The surface covered by the binder on its target, a SpoIIAA-like protein from Pseudooceanicola nitratireducens, consisted of two helical stretches and their neighboring loops. It combined nonpolar side chains, glycines that left the backbone accessible, and two arginines.

Target sequence: MDLSFPSAGIALLQIRKAPDRAAGEAMVTRIRERVIAGEVRGLVLDLSEQLSSALTGALARNLLTMVDGRLARDLGADQVLPLVIAAPPGSFGHGIGRMIVGHSYGLTRLKVCQFDTLPDAMAWLRDHASG

Starting sequence of the 94-residue minibinder: PSEKERRIRRLLEIDVKSLKLMVKEVMKQIAEADEEEAREEVEDFVDFVIAFFKALYGDDLNEDKIEEKALELLRKDPDFRKVYEMYMRFLAQQ

In silico complex, binder last:
């Protein structure tokens, strides 16, 4: 799991394997701190190399709910964090991404969408994360 | 069918390909699992399928209808038959 900042305001998280809970929570804390500081305005989750996962639906739902709740405490009512997923159609990563999209219904601060490629995800985010 | 319906059908075909990869992993884990672990893996997979249907139909259908469609897929497709049968068995044990 690799975190990088390929352009201003965008964090890129590349995953091959689901992290354990402690590693996942630590990464969420790092990203949250930069969002609060105004340094990150959008997140890309690159699942194109995701080959297998022990990630459970319950774990994903709990992580999404926890992140959204923390952002709701830290961001204004009109502020959202785009979470953009990149994964090839029909791949294992596509499935993980679609599950995340499905569990994101009802969230107030995370806006989740998915694209077939990393370039498309990055382009969309550059157009929509300004502000 | 409408353009929206055609798009949903195309996305569902893609999603099913991903689900078939995922169910193979689930079945491997179940082969090494005790009954409680198997129940958790099966329930998690069904939750995955429901989440896919939320992504497809969340704007159009309520949660009960979404769950109904998810279970219909598992019941009808041979690749999901084993996990469907296990899920139904675990529900009957409650």
């Amino acid at each position: 799991m690799d975190l990088s900042f390929p352009s201003a305001g965008i964090a890129l998280l590349q995953i091959r394997k689901a992290p354990d809970r402690a590693a996942g929570e630590a990464m969420v804390t790092r990203i949250r701190e930069r969002v609060i500081a105004g340094e990150v305005r959008g997140l890309v989750l690159d699942l194109s190399e995701q080959l297998s996962s022990a990630l459970t639906g319950a774990l994903a739902r709990n992580l999404l709910t926890m992140v959204d709740g923390r952002l709701a405490r830290d961001l204004g009512a009109d502020q959202v964090l785009p979470l953009v997923i990149a994964a090839p159609p029909g791949s294992f990563g596509h499935g993980i991404g679609r599950m995340i999209v499905g569990h994101s219904y009802g969230l107030t601060r995370l806006k989740v969408c998915q694209f077939d490629t990393l370039p498309d995800a990055m382009a969309w985010l550059r157009d929509h994360a300004s502000g | 069918p409408s353009e929206k319906e055609r798009r949903i059908r195309r996305l569902l075909e893609i999603d099913v390909k991903s689900l078939k990869l995922m169910v193979k992993e689930v079945m491997k884990q179940i082969a090494e699992a005790d009954e409680e672990e198997a129940r958790e893996e099966v329930e998690d997979f069904v939750d995955f399928v429901i989440a896919f249907f939320k992504a497809l139909y969340g704007d159009d259908l309520n949660e009960d209808k979404i769950e109904e469609k998810a279970l219909e897929l598992l019941r009808k497709d041979p690749d999901f038959r084993k996990v469907y049968e296990m899920y139904m068995r675990f529900l009957a044990q409650q």

All structures and changes in binding were computed rather than measured. Each candidate was made by substitution in the template, the best binder so far, and only an improvement replaced that template.

For aspartate 47 to asparagine, the predicted binding verdict was unfavorable. In the binder's second helix, Asp47 had formed a salt bridge with target Arg61 and a hydrogen bond with target His103. The candidate could not be placed reliably, but a neutral amide would have forfeited the charge pair.

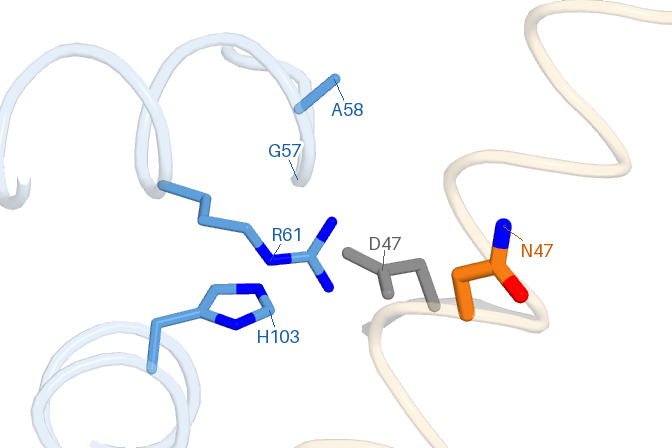
Aspartate 47 (gray) to asparagine (orange), overlaid on the template pose, with target Gly57, Ala58, Arg61 and His103 in blue. These views use one predicted model apiece and draw its polar contacts as dashes; some don't hold up in repeat predictions, and the text doesn't count them.

Isoleucine 14 to leucine, placed in the template, seemed unfavorable to predicted binding. Ile14, in the binder's first helix, had rested against target Pro89 and His94. Leucine differs only in branching, and without a dependable model of the complex the loss remained unexplained.

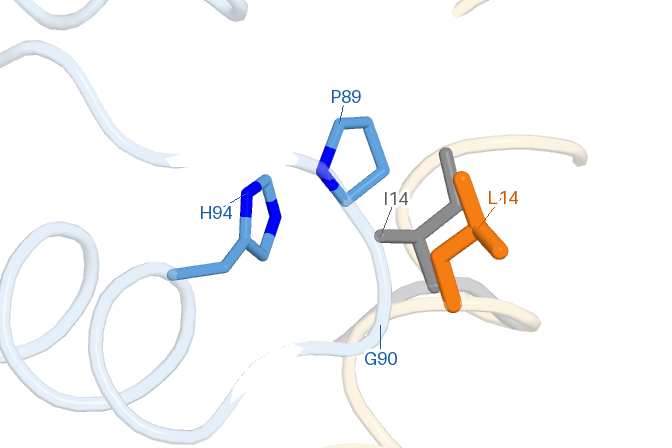
Isoleucine 14 to leucine, with target Pro89, Gly90 and His94.

Carrying aspartate 59 to glycine, the binder was expected to attach less firmly. This loop residue had only grazed target Tyr105, and the new binding position was uncertain. Glycine may have made the loop too flexible.

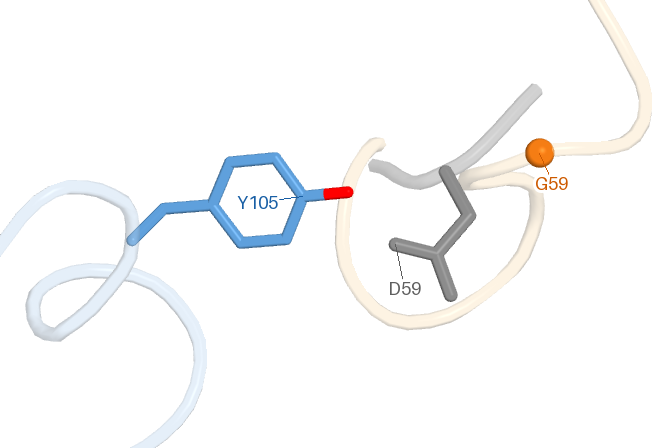
Aspartate 59 to glycine, with target Tyr105.

Aspartate 15 to glutamate together with glutamate 25 to lysine was computed to reduce affinity. In the first helix, binder Asp15 had hydrogen-bonded to target His94 and paired with target Arg98, while binder Glu25 had brushed target Ser52 and Ser53. No reliable complex emerged, and the effects of the longer acid and the charge reversal could not be separated.

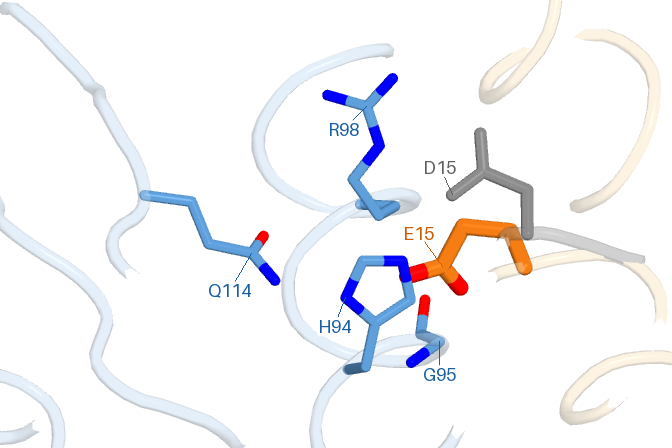
Aspartate 15 to glutamate, overlaid on the template pose, with target His94, Gly95, Arg98 and Gln114.

For aspartate 47 to glutamate, the modelled verdict was unfavorable. The binder's placement was unresolved, although glutamate retained the charge that had paired with target Arg61. Taken with the asparagine result, this suggested that both charge and length mattered.

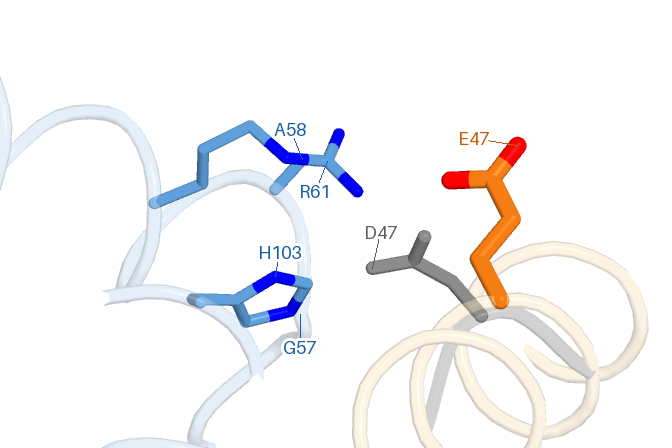
Aspartate 47 to glutamate, overlaid on the template pose, with target Arg61 and His103.

Valine 26 to alanine appeared favorable to predicted binding, and this candidate became the template. Neither side chain at this first-helix position touched the target consistently. However, binder Ser18 gained a hydrogen bond to the backbone of target Gly90, and binder Glu25 settled against target Phe92. The smaller, helix-favoring alanine may have helped the helix seat itself.

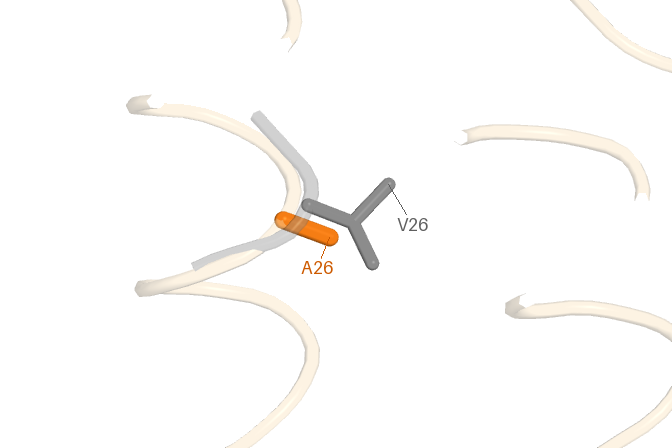
Valine 26 to alanine, with no target residue near enough to show.

With aspartate 44 to histidine, the binder was predicted to attach far less firmly. Asp44, in its second helix, had contacted target Thr56 and hydrogen-bonded to the backbone of target Gly57. No trustworthy arrangement was found, but a bulky ring plausibly fitted poorly so near the target backbone.

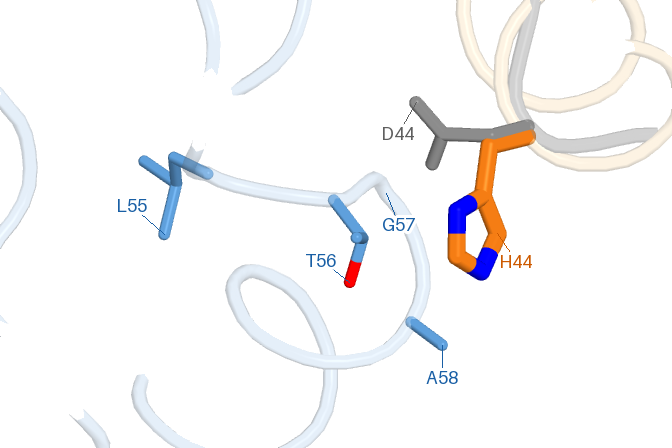
Aspartate 44 to histidine, overlaid on the template pose, with target Leu55, Thr56, Gly57 and Ala58.

Aspartate 44 to threonine with leucine 56 to aspartate was an affinity-reducing change in the prediction. Binder Thr44 lay against target Thr56 and Gly57 but lacked the backbone hydrogen bond. Farther along the helix, binder Asp56 formed a salt bridge with target Arg98, which leucine had scarcely reached. Either the lost bond or the replacement of a nonpolar residue could have outweighed that gain.

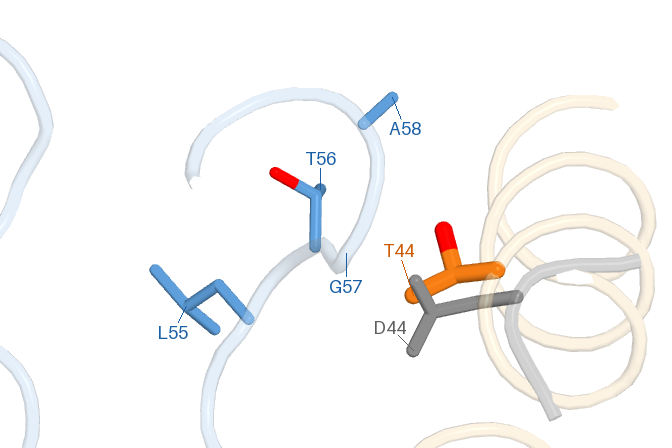
Aspartate 44 to threonine, with target Leu55, Thr56, Gly57 and Ala58.

For phenylalanine 52 to alanine, the computed verdict was strongly unfavorable. The ring had projected from the second helix onto target Gly95 and Arg98. The candidate found no convincing position, perhaps because a methyl group left too much space unfilled.

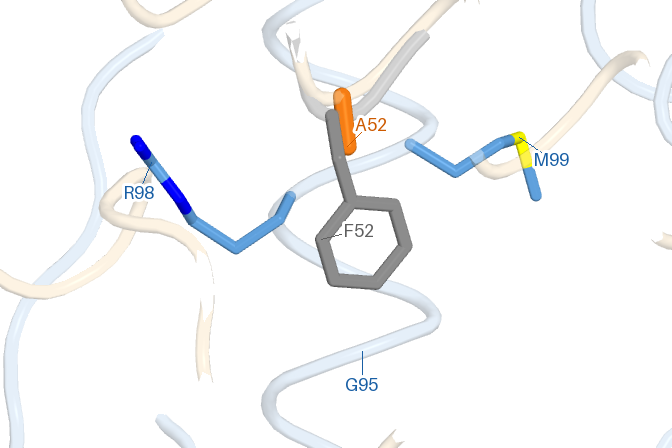
Phenylalanine 52 to alanine, overlaid on the template pose, with target Gly95, Arg98 and Met99.

Phenylalanine 52 to tyrosine seemed highly unfavorable to modelled binding. The geometry was again uncertain, but the added hydroxyl may have lacked room or a hydrogen-bonding partner where the ring had met target Gly95 and Arg98.

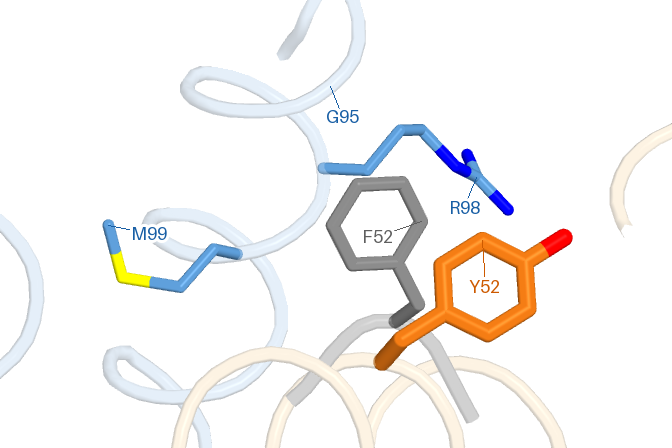
Phenylalanine 52 to tyrosine, with target Gly95, Arg98 and Met99.

Carrying glutamate 25 to aspartate, the binder was expected to attach about as firmly as before. The shorter acid still reached target Phe92, and the template kept its glutamate.

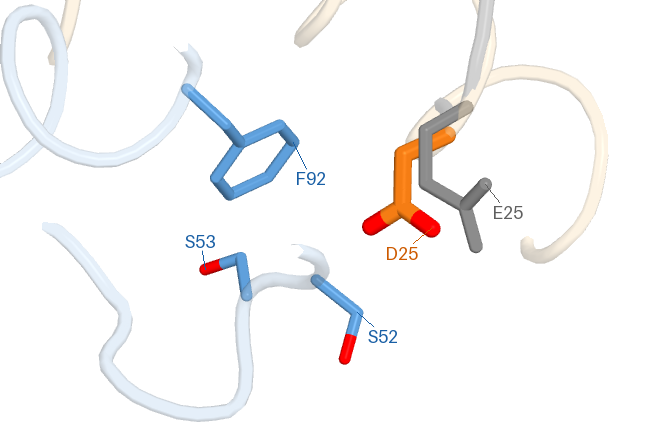
Glutamate 25 to aspartate, with target Ser52, Ser53 and Phe92.

Leucine 11 to glutamine was predicted to enhance affinity and entered the template. Leucine had made no lasting contact from this first-helix position, whereas glutamine leaned against target Arg98, although binder Glu25 lost touch with target Phe92. Glutamine may have suited the charged surroundings better than a purely hydrocarbon side chain.

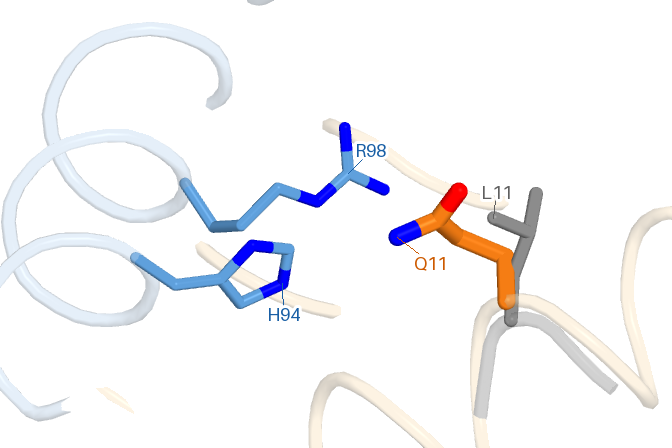
Leucine 11 to glutamine, with target His94 and Arg98.

For aspartate 44 to glutamate with phenylalanine 48 to glutamate, the predicted verdict was neutral. Binder Glu44 hydrogen-bonded to the target backbone at Ala58 as well as Gly57. One turn away, binder Phe48 had covered target Thr56, Gly57, Ile96 and Met99; its replacement kept Gly57 and Met99 and bonded to the Gly57 backbone. New hydrogen bonds may have offset lost packing.

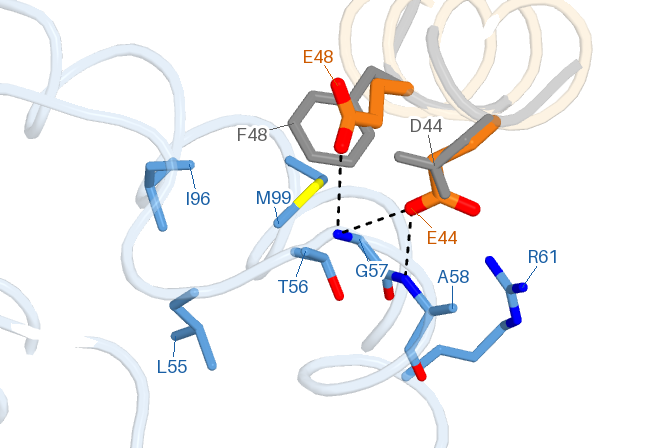
Phenylalanine 48 to glutamate and aspartate 44 to glutamate, with target Thr56, Gly57, Ala58, Ile96 and Met99.

Isoleucine 14 to threonine seemed inconsequential for computed binding. Threonine preserved the contacts with target Pro89 and His94, although binder Ser18 lost its bond to target Gly90. A fully nonpolar side chain was apparently unnecessary here.

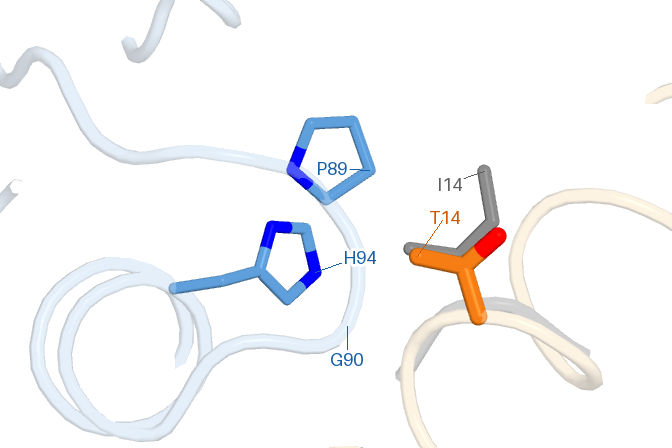
Isoleucine 14 to threonine, with target Pro89, Gly90 and His94.

Carrying phenylalanine 52 to valine and lysine 54 to arginine, the binder was predicted to attach far more firmly, and both substitutions joined the template. Binder Val52 retained contact with target Arg98 and Met99 but gave up target Gly95, which binder Phe48 now covered in place of target Thr56 and Gly57. Where lysine had simply rested on target Gly102, binder Arg54 also hydrogen-bonded to its backbone and reached target Tyr105.

Elsewhere, binder Glu25 regained target Phe92, binder Ala55 met target Arg98, and binder Asp44 lost its backbone bond. Valine may have allowed a closer fit while supplying bulk that alanine lacked, and arginine's long, hydrogen-donating side chain may have secured the edge. Neither substitution was tested alone, so the credit belonged to the pair.

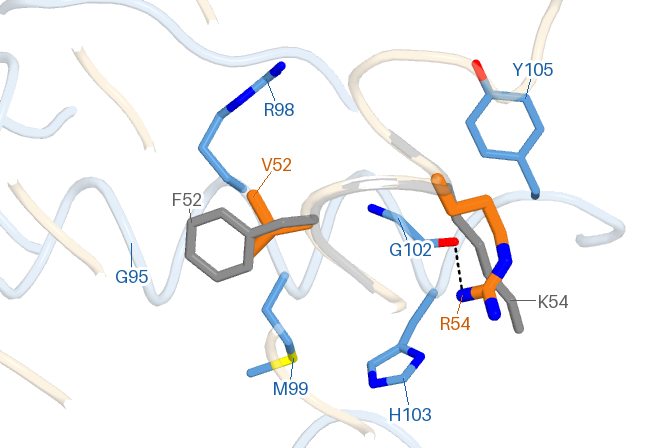
Phenylalanine 52 to valine and lysine 54 to arginine, with target Gly95, Arg98, Met99, Gly102 and Tyr105.

Isoleucine 14 to tyrosine with phenylalanine 48 to glycine was modelled as an affinity-neutral change. Tyrosine kept target Pro89 but lost target His94. Glycine surrendered target Gly95 and Ile96 and hardly reached target Met99, while binder Ala55 left target Arg98. New contacts from binder Met22, Asp44 and Ala51 to target Met99, Ala58 and Gly102, respectively, may have compensated.

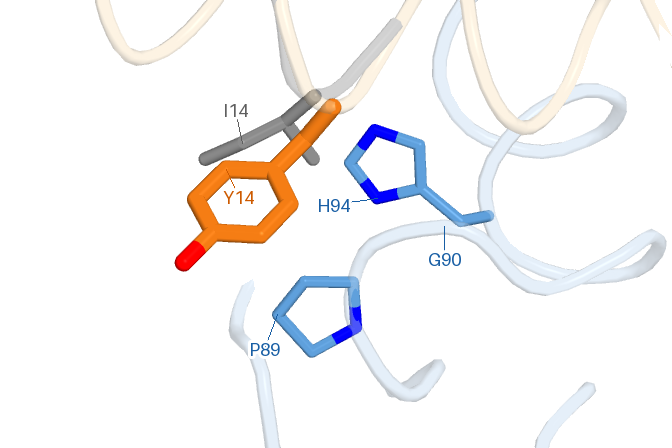
Isoleucine 14 to tyrosine, with target Pro89, Gly90 and His94.

For phenylalanine 48 to glycine alone, the computed verdict was neutral. The ring's packing disappeared, as did the contact of binder Ala55 with target Arg98, but binder Ser18, Met22 and Ala51 picked up target His94, Met99 and Gly102, respectively. Neighboring residues seemed able to make up for the missing ring.

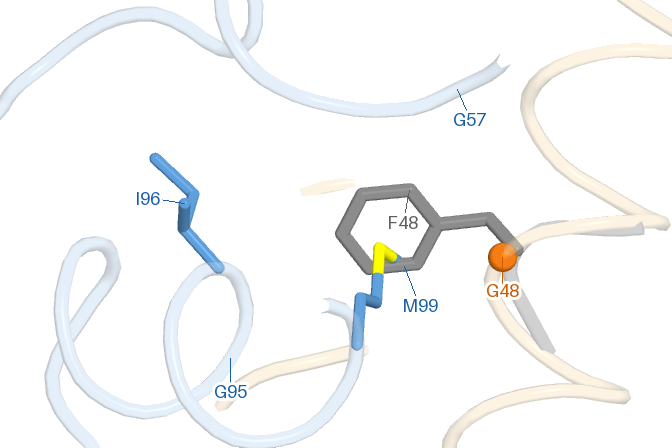
Phenylalanine 48 to glycine, with target Gly57, Gly95, Ile96 and Met99.

Phenylalanine 48 to tyrosine appeared to make little difference to predicted binding. The ring stayed on target Ile96 and Met99 and exchanged target Gly95 for Gly57, whose backbone again bonded to binder Asp44. Unlike binder position 52, this site accommodated a hydroxyl.

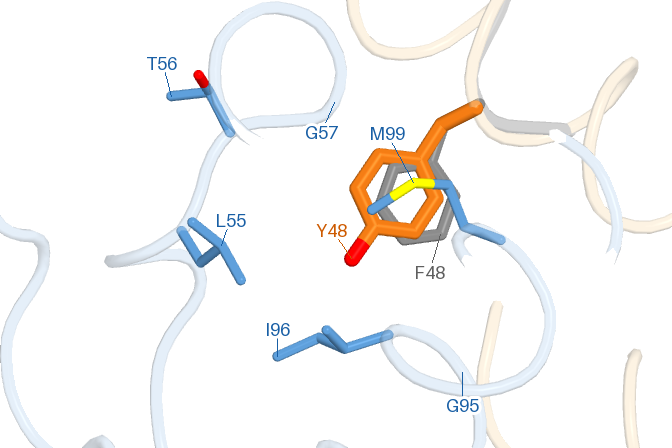
Phenylalanine 48 to tyrosine, with target Gly57, Gly95, Ile96 and Met99.

With glutamine 11 to tryptophan and phenylalanine 48 to serine, the binder was expected to attach with similar firmness. Tryptophan did not maintain the contact with target Arg98, and serine only skimmed target Gly57 and Met99. In possible compensation, binder Ser18 met target His94, and binder Asp44 bonded to the backbone of target Gly57 and Ala58.

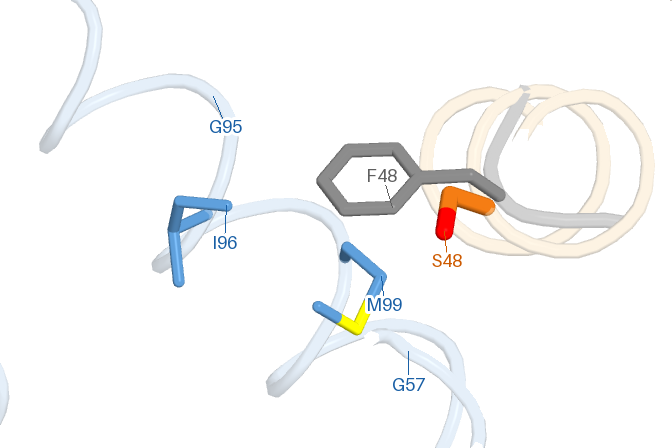
Phenylalanine 48 to serine, with target Gly57, Gly95, Ile96 and Met99.

The best design overall carried leucine 11 to glutamine, valine 26 to alanine, phenylalanine 52 to valine and lysine 54 to arginine. Its predicted binding was far better than that of the start, and its interface was modelled with confidence.

Final sequence: PSEKERRIRRQLEIDVKSLKLMVKEAMKQIAEADEEEAREEVEDFVDFVIAVFRALYGDDLNEDKIEEKALELLRKDPDFRKVYEMYMRFLAQQ

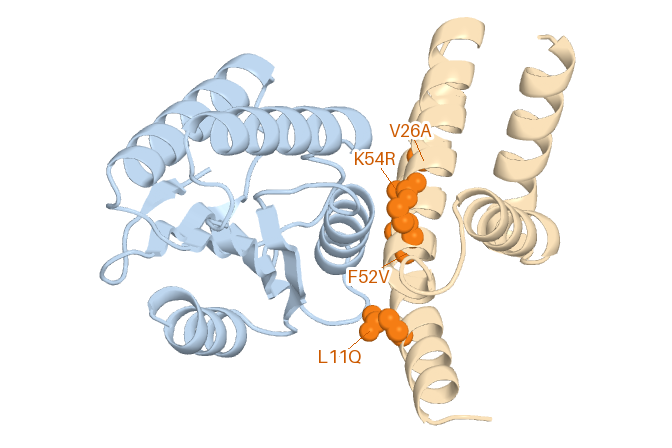
The final complex, with the target pale blue, the binder pale orange and side chains differing from the start as orange spheres.

The predictions favored a binder with short acids facing the target's arginines: Asp47 against target Arg61 and, on less direct evidence, Asp15 against target Arg98. Binder Ser18 bonded to the backbone of target Gly90 and Ser91, while binder Leu21, Met22, Ala51 and Ala55 supplied nonpolar packing, although none of these five was varied. The large predicted gain came from compact, nonpolar Val52 on target Arg98 and Met99, combined with Arg54 reaching target Gly102 and Tyr105. Polar Gln11 and small Ala26 in the binder each helped.

Binder position 48 tolerated very different side chains despite its central location, and position 14 accepted threonine or, in a paired substitution, tyrosine. The predictions disfavored leucine at 14, asparagine or glutamate at 47 and glycine at 59. Above all, they favored keeping an acid rather than histidine at 44 and avoiding alanine or tyrosine at 52.